Engineer: The surface this nanobody covers is mostly a face of beta strands, on a lipid/polyisoprenoid-binding YceI-like domain-containing protein from a Flavobacteriaceae bacterium.

The target sequence is MKKTLLFTLLISVNLCSQEFWEIDSNSSFIKYSGNHFLHNWDAQNDEISGLLNIENGTIDNVGVIAKVKDFNSGNSSLDSNAMRVVEALQYPNVIFRSSLIEQNDDRVYLEGVLEFHGIKQNLKVEGKIESLEDQIKINMDFIIKLSDFEIKRPSLLFRKVEDEILVEINLNFDPA

The starting binder is EVQLVESGGGLVQAGGSLRLSCVASGINSKLPFMAWYRQPPGNERDWVATIAIKSPNYADSVKGRFTVSRDNAKNTLYLQMNSLEPEDTATYYCWDILRDIWGQGTLVTVSS

Modelled complex:
Amino acid sequence: MKKTLLFTLLISVNLCSQEFWEIDSNSSFIKYSGNHFLHNWDAQNDEISGLLNIENGTIDNVGVIAKVKDFNSGNSSLDSNAMRVVEALQYPNVIFRSSLIEQNDDRVYLEGVLEFHGIKQNLKVEGKIESLEDQIKINMDFIIKLSDFEIKRPSLLFRKVEDEILVEINLNFDPA
Amino acid sequence: EVQLVESGGGLVQAGGSLRLSCVASGINSKLPFMAWYRQPPGNERDWVATIAIKSPNYADSVKGRFTVSRDNAKNTLYLQMNSLEPEDTATYYCWDILRDIWGQGTLVTVSS
């Protein structure tokens, strides 16, 4: 009589970990600084939406969205003019989506696409990253040019607003 | 590879309602950061709504009439469209923002 030897094959399944971390808008901001011969200004947006995707302990990609109307300079006429200049009714969002993220210690390098005024531009930026148990912080400074986004620079007293805009990013992410 | 399929479009009278669905399929088909866009005939795609983990955001033209929601158990994004107007006529697309993946679109036609 046959003795059937039942061989149970144990297959080890390696589970990939995927975590999402969401921007905490209460502790995050995007600020830009503009320059003109007669005055300089900045405007801050505290209503940022965004997500980090972490795969196997490594930041895989990030997406960030901010509404143009949520940038506040403290001057309502300036804010209203800025919205008209960038056509915020037609293009209400500034969107960034990463295509490459490299982290080395407390430094992070991002490549991706910035969409602003309906125009997509490649963006390559470097900044600082700090990982805590319940928080990831990303800080970056970079320059954009209004002309790269087909924005008609306004004039005051025969001088245009400077083309270069300094952008300061301070993003805090919590586990989702 | 994740694929997105929209459905629920059709012909509706002004003042009516439709519910669109966007179903994700494939490996890693979670939908954590999504948007709805629409393309009116002969025009560019316009943003409609965005939803992440927290509260959604809406274009001013649809705020109060449209509601976006998500069912994570079904990997499905919804767009509830109420009080439809002829200007809402468009092909509606869902977009996975992080993966840069678009669905094929579903046509909504609102007649007077």

Analyst: That face mixes hydrophobic side chains and glycines with charged residues. Every structure and outcome here is computed, and none is measured.

Engineer: The first round pairs I97F and L98F in CDR3. Binder I97 grazes target I65 and R97, while L98 rests on target L51, N61 and V62. How would you categorise the pair?

Analyst: Affinity-neutral in the prediction, so the parent sequence stays. F97 spreads over target G63, V64, I65, I95 and R97, hydrogen-bonding to R97 through its backbone. F98 trades target N61 for G63. Binder W47 leaves target P92 and N93, so gains and losses may cancel.

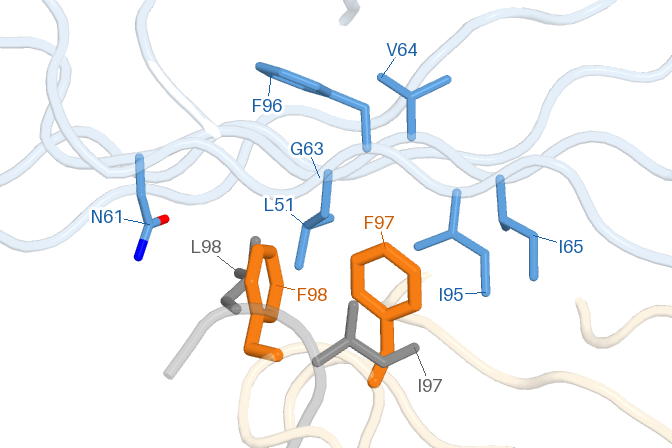
I97F and L98F near target L51, G63, I65 and I95, with old side chains gray, new ones orange and target residues blue. Throughout, dashed lines are the polar contacts of just the one model drawn; the text follows the consensus of the predictions, so the two can differ.

Engineer: In CDR2, A52 only brushes target E22. Does A52N hurt binding?

Analyst: No, it is predicted to help, and it enters the parent sequence. N52 hydrogen-bonds to target E22, S49 and the backbone of G50. Its amide probably satisfies polar groups that alanine's methyl cannot.

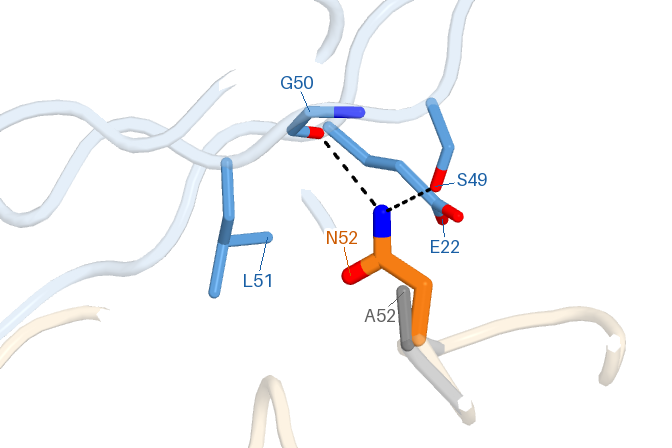
A52N with target E22, S49, G50 and L51.

Engineer: K30 in CDR1 lightly contacts target F20. Does binding get worse or better with K30R?

Analyst: Most likely neither, by the prediction, so K30 stays. Arginine lies more fully against that ring, but the contact seems to add little.

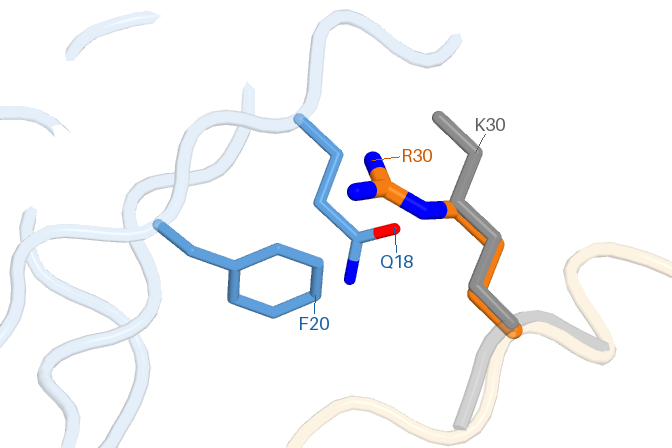
K30R with target Q18 and F20.

Engineer: F33 in CDR1 covers target G50, L51, G63 and I65. What happens to binding with F33Q?

Analyst: Predicted binding goes down sharply, and F33 stays. Q33 keeps only target L51, and binder N52 loses its bond to target S49. Glycines leave the strands exposed, and a flat ring probably covers them better than a flexible polar chain.

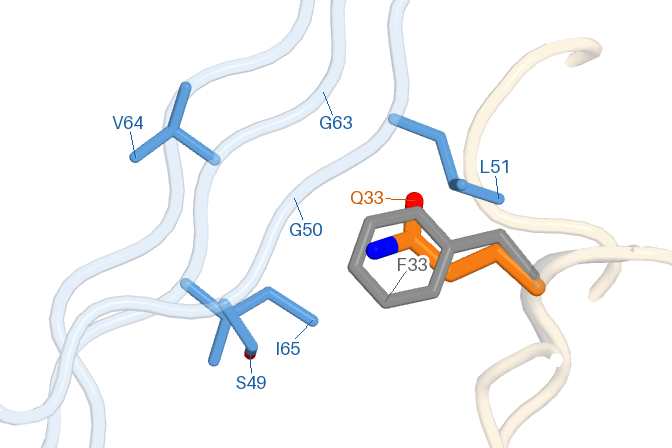
F33Q with target G50, L51, G63 and I65.

Engineer: Binder N28 in CDR1 has no lasting target contact, and I97 skims target I65 and R97. What happens to affinity with N28L and I97V?

Analyst: Modelled affinity falls, so neither is kept. L28 still makes no stable contact, V97 sits against target I65, and binder I53 slips off target E22. These contacts don't clearly explain the drop or identify the edit responsible.

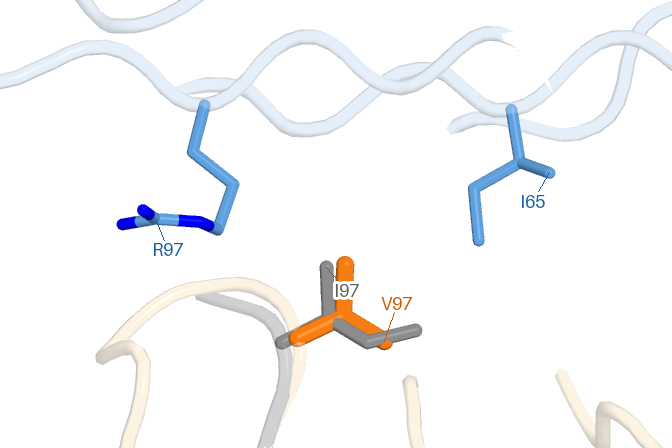
I97V with target I65 and R97.

Engineer: Is it true that I97Y, replacing that same light contact with target I65 and R97, leaves binding unaffected?

Analyst: No, predicted binding drops steeply, and the edit is discarded. Y97 meets target G63, I65 and I95 and hydrogen-bonds to the backbone of V64 and F96. However, binder N52 loses its bonds to target S49 and G50. Phenylalanine was tolerated in an earlier pairing, so accommodating the hydroxyl may be what shifts the binder.

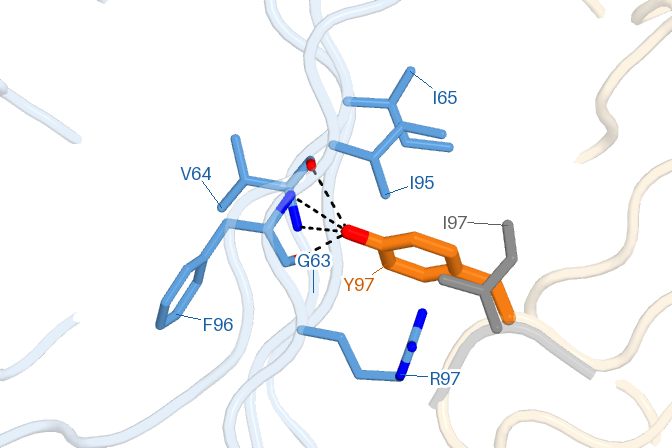
I97Y with target G63, V64, I65, I95 and F96.

Engineer: Binder F33 lies over target G50, L51, G63 and I65, and N57 in CDR2 hydrogen-bonds to target K67. How would you categorise F33Q with N57D?

Analyst: Strongly affinity-reducing in the model, so the parent sequence stands. D57 forms a salt bridge with target K67, but Q33 reaches only target L51 and I65, and binder N52 loses target E22 and G50. F33Q already does poorly alone, so this says little about N57D.

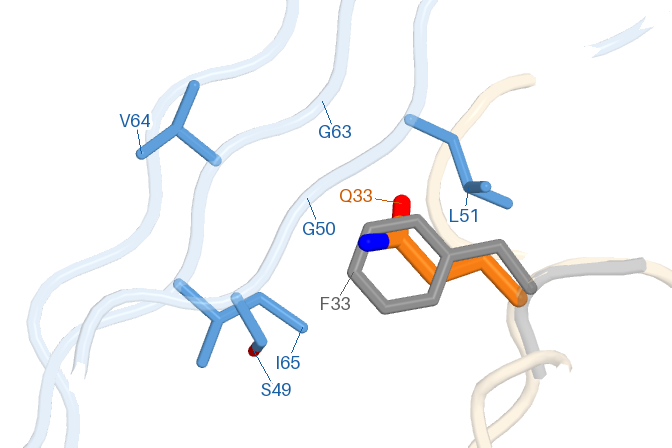
F33Q with target S49, G50, L51 and I65.

Engineer: Binder F33 has that same patch, and D100 in CDR3 makes a salt bridge with target R97. Does F33W with D100N hurt binding?

Analyst: Yes, it is predicted to hurt badly, and both are dropped. W33 extends onto target S49 and V64, but binder N52 loses its bonds to target S49 and G50. N100 touches target R97 without the salt bridge. Crowding, the missing charge or both could be responsible.

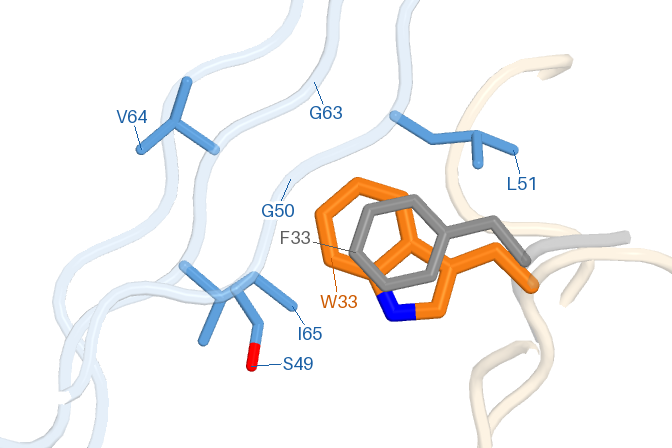
F33W with target S49, G50, L51, G63, V64 and I65.

Engineer: In CDR1, P32 leans on target F20 and L51, next to F33 on its patch. Is binding worse or better with P32G and F33S?

Analyst: Much worse, according to the prediction, so neither carries forward. G32 merely grazes target F20 and L51, as S33 does L51 and I65. The pair probably removes too much hydrophobic surface, and glycine may loosen the loop.

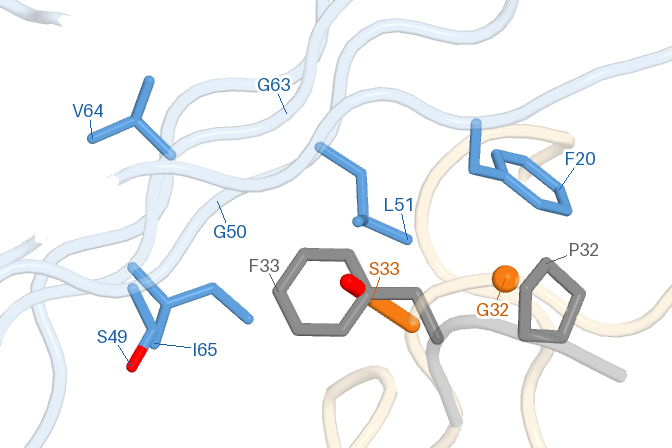
P32G and F33S with target F20, L51 and I65.

Engineer: Binder T50 in CDR2 just reaches target I65, which F33 also covers. What happens to binding with F33S and T50H?

Analyst: It goes down a long way in the model, leaving the parent sequence unchanged. H50 settles against target I65, but S33 holds no lasting contact, and binder N52 loses its bonds to target E22 and S49. Histidine apparently cannot stand in for the missing ring.

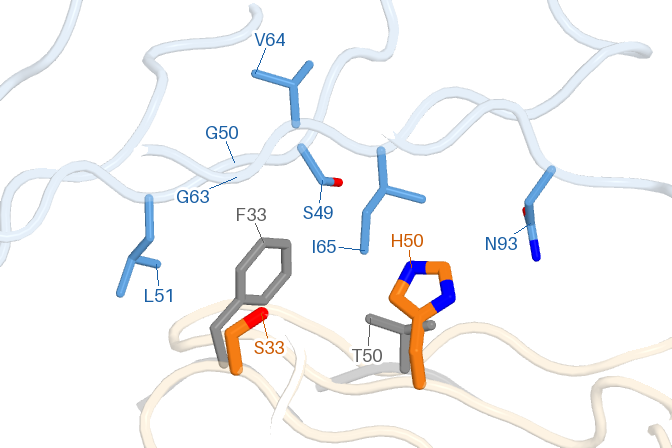
F33S and T50H with target G50, L51, G63 and I65.

Engineer: K54 in CDR2 touches target E22 and bonds to it through the backbone, while binder I97 brushes target I65 and R97. What happens to affinity with K54R and I97L?

Analyst: Predicted affinity rises, and both join the parent sequence. R54 keeps the E22 contacts, adding a salt bridge there and a hydrogen bond to the backbone of target P175. L97 nestles against target G63 and I95. Arginine's broad charged tip and leucine's different branching could each contribute.

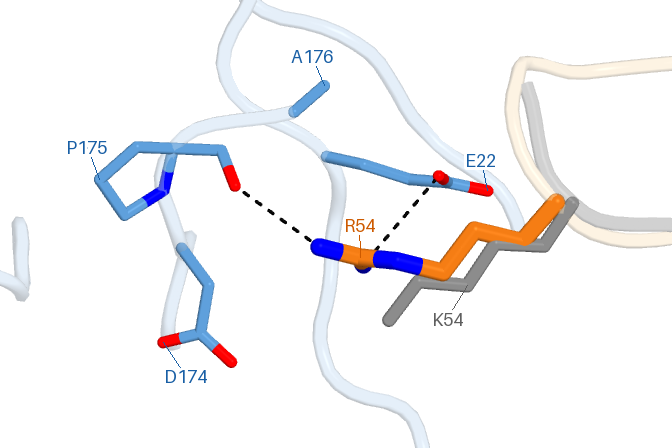
K54R with target E22, D174, P175 and A176.

Engineer: Binder R54 now holds target E22 and P175, and L97 sits on target G63 and I95. Would R54Y with L97Y leave binding unaffected?

Analyst: No, predicted binding drops heavily, and both are rejected. The model cannot place this binder reliably, so there are no new contacts to interpret. Tyrosine lacks arginine's charge and has already fared poorly at binder position 97, so either edit may matter.

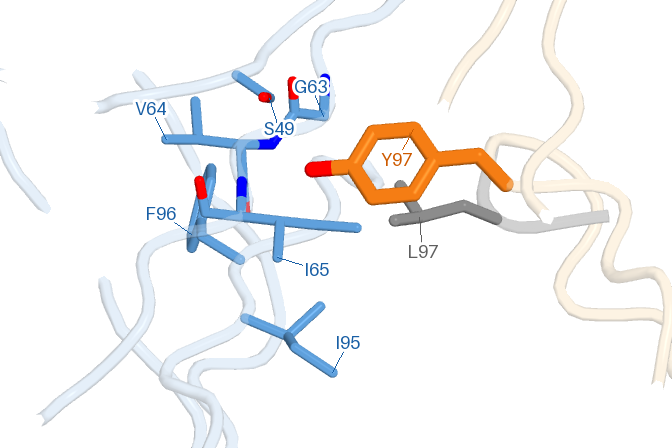
L97Y with target G63, V64, I65, I95 and F96.

Engineer: In CDR2, N57 hydrogen-bonds to target K67, and Y58 skims it. How would you categorise N57E with Y58Q?

Analyst: Affinity-reducing, as computed, so neither is kept. E57 gains a salt bridge with target K67, while Q58 makes no persistent contact and binder I53 leaves target E22. Glutamate's length or the loss of tyrosine might outweigh the charge pairing.

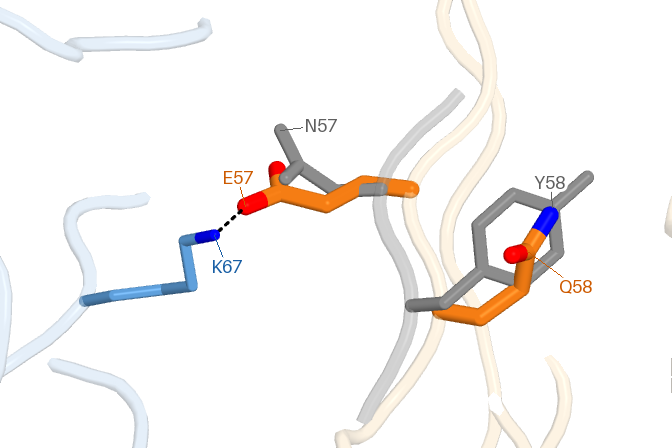
N57E and Y58Q with target K67.

Engineer: S55 in CDR2 has a faint contact with target E22. Does S55T hurt binding?

Analyst: No, predicted binding is essentially unchanged, and serine stays. T55 touches target E22 just as faintly, so its extra methyl seems to find nothing useful.

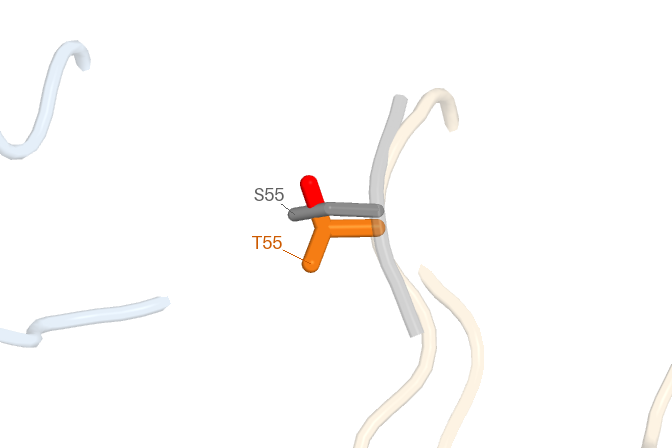
S55T, with no target residue close enough to be drawn.

Engineer: Binder N52 touches target E22 and bonds to S49 and G50, while binder D100 pairs with target R97. Is binding worse or better with N52P and D100S?

Analyst: Worse, the model suggests, so both are dropped. P52 touches target E22 but loses the hydrogen bonds, and S100 meets target R97 without a salt bridge. Binder R54 also loses its bridge to target E22. Any of these polar losses could explain it.

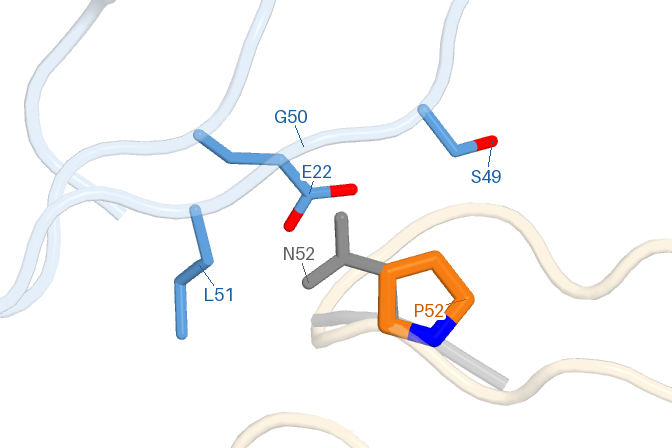
N52P with target E22, S49, G50 and L51.

Engineer: In CDR2, P56 makes no lasting target contact, and N57 hydrogen-bonds to target K67. What happens to binding with P56T and N57D?

Analyst: It is predicted to go up, and both enter the parent sequence. D57 lies against target K67 and forms a salt bridge, while T56 remains without a stable contact. With binder F33 and Y58 intact, a short acid may suit this lysine, though removing proline could also help the loop settle.

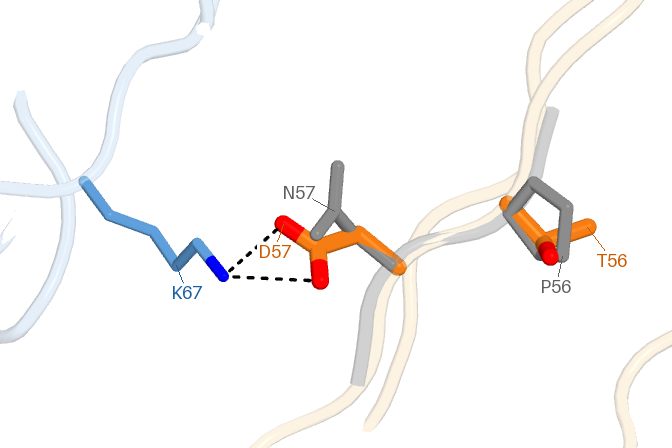
P56T and N57D with target K67.

Engineer: Binder P32 rests on target F20 and L51, and R54 bonds to target E22 and P175. What happens to affinity with P32L and R54M?

Analyst: Computed affinity falls, so neither is adopted. L32 keeps proline's partners. M54 retains its contact and backbone bond with target E22, but loses the salt bridge and the P175 bond. That is a plausible cause, although P32L may contribute.

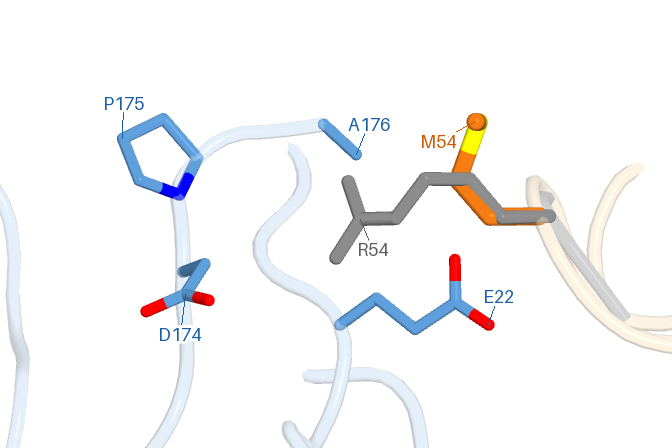
R54M with target E22, D174, P175 and A176.

Engineer: Which design comes out best overall?

Analyst: The one carrying A52N, K54R, P56T, N57D and I97L. Its predicted binding is far better than the start's, and its interface is modelled with confidence.

Its sequence is EVQLVESGGGLVQAGGSLRLSCVASGINSKLPFMAWYRQPPGNERDWVATINIRSTDYADSVKGRFTVSRDNAKNTLYLQMNSLEPEDTATYYCWDLLRDIWGQGTLVTVSS

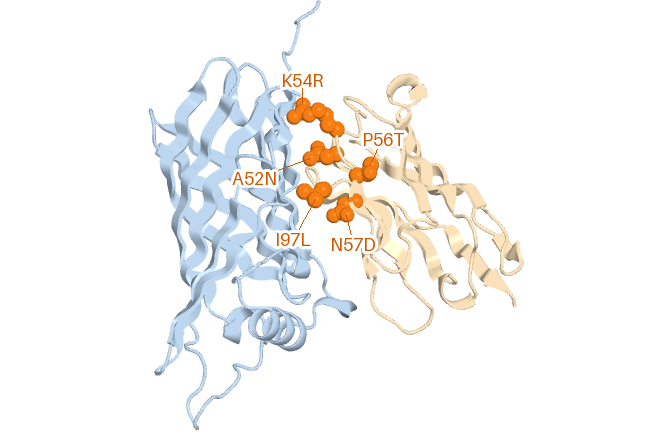
The final complex, with the target pale blue, the binder pale orange and side chains that differ from the start as orange spheres.

Engineer: What does this target want from a binder?

Analyst: The predictions favor a hydrophobic centre with matched polar partners around it. Binder F33 covers target G50, L51, G63 and I65, flanked by binder P32 on target F20 and L51, L97 on target G63 and I95, and L98 on target N61 and V62.

In CDR2, they favor an amide at 52 for target E22, S49 and G50, arginine at 54 for target E22 and P175, and aspartate at 57 for target K67. Only A52N shows its predicted benefit as a lone edit. Binder D100 is best left paired with target R97, though its replacements always come with another edit.

The predictions argue against replacing binder F33, putting tyrosine at 97, or accepting extra contacts that cost N52 its hydrogen bonds. Conservative edits at binder positions 30 and 55 appear to make little difference.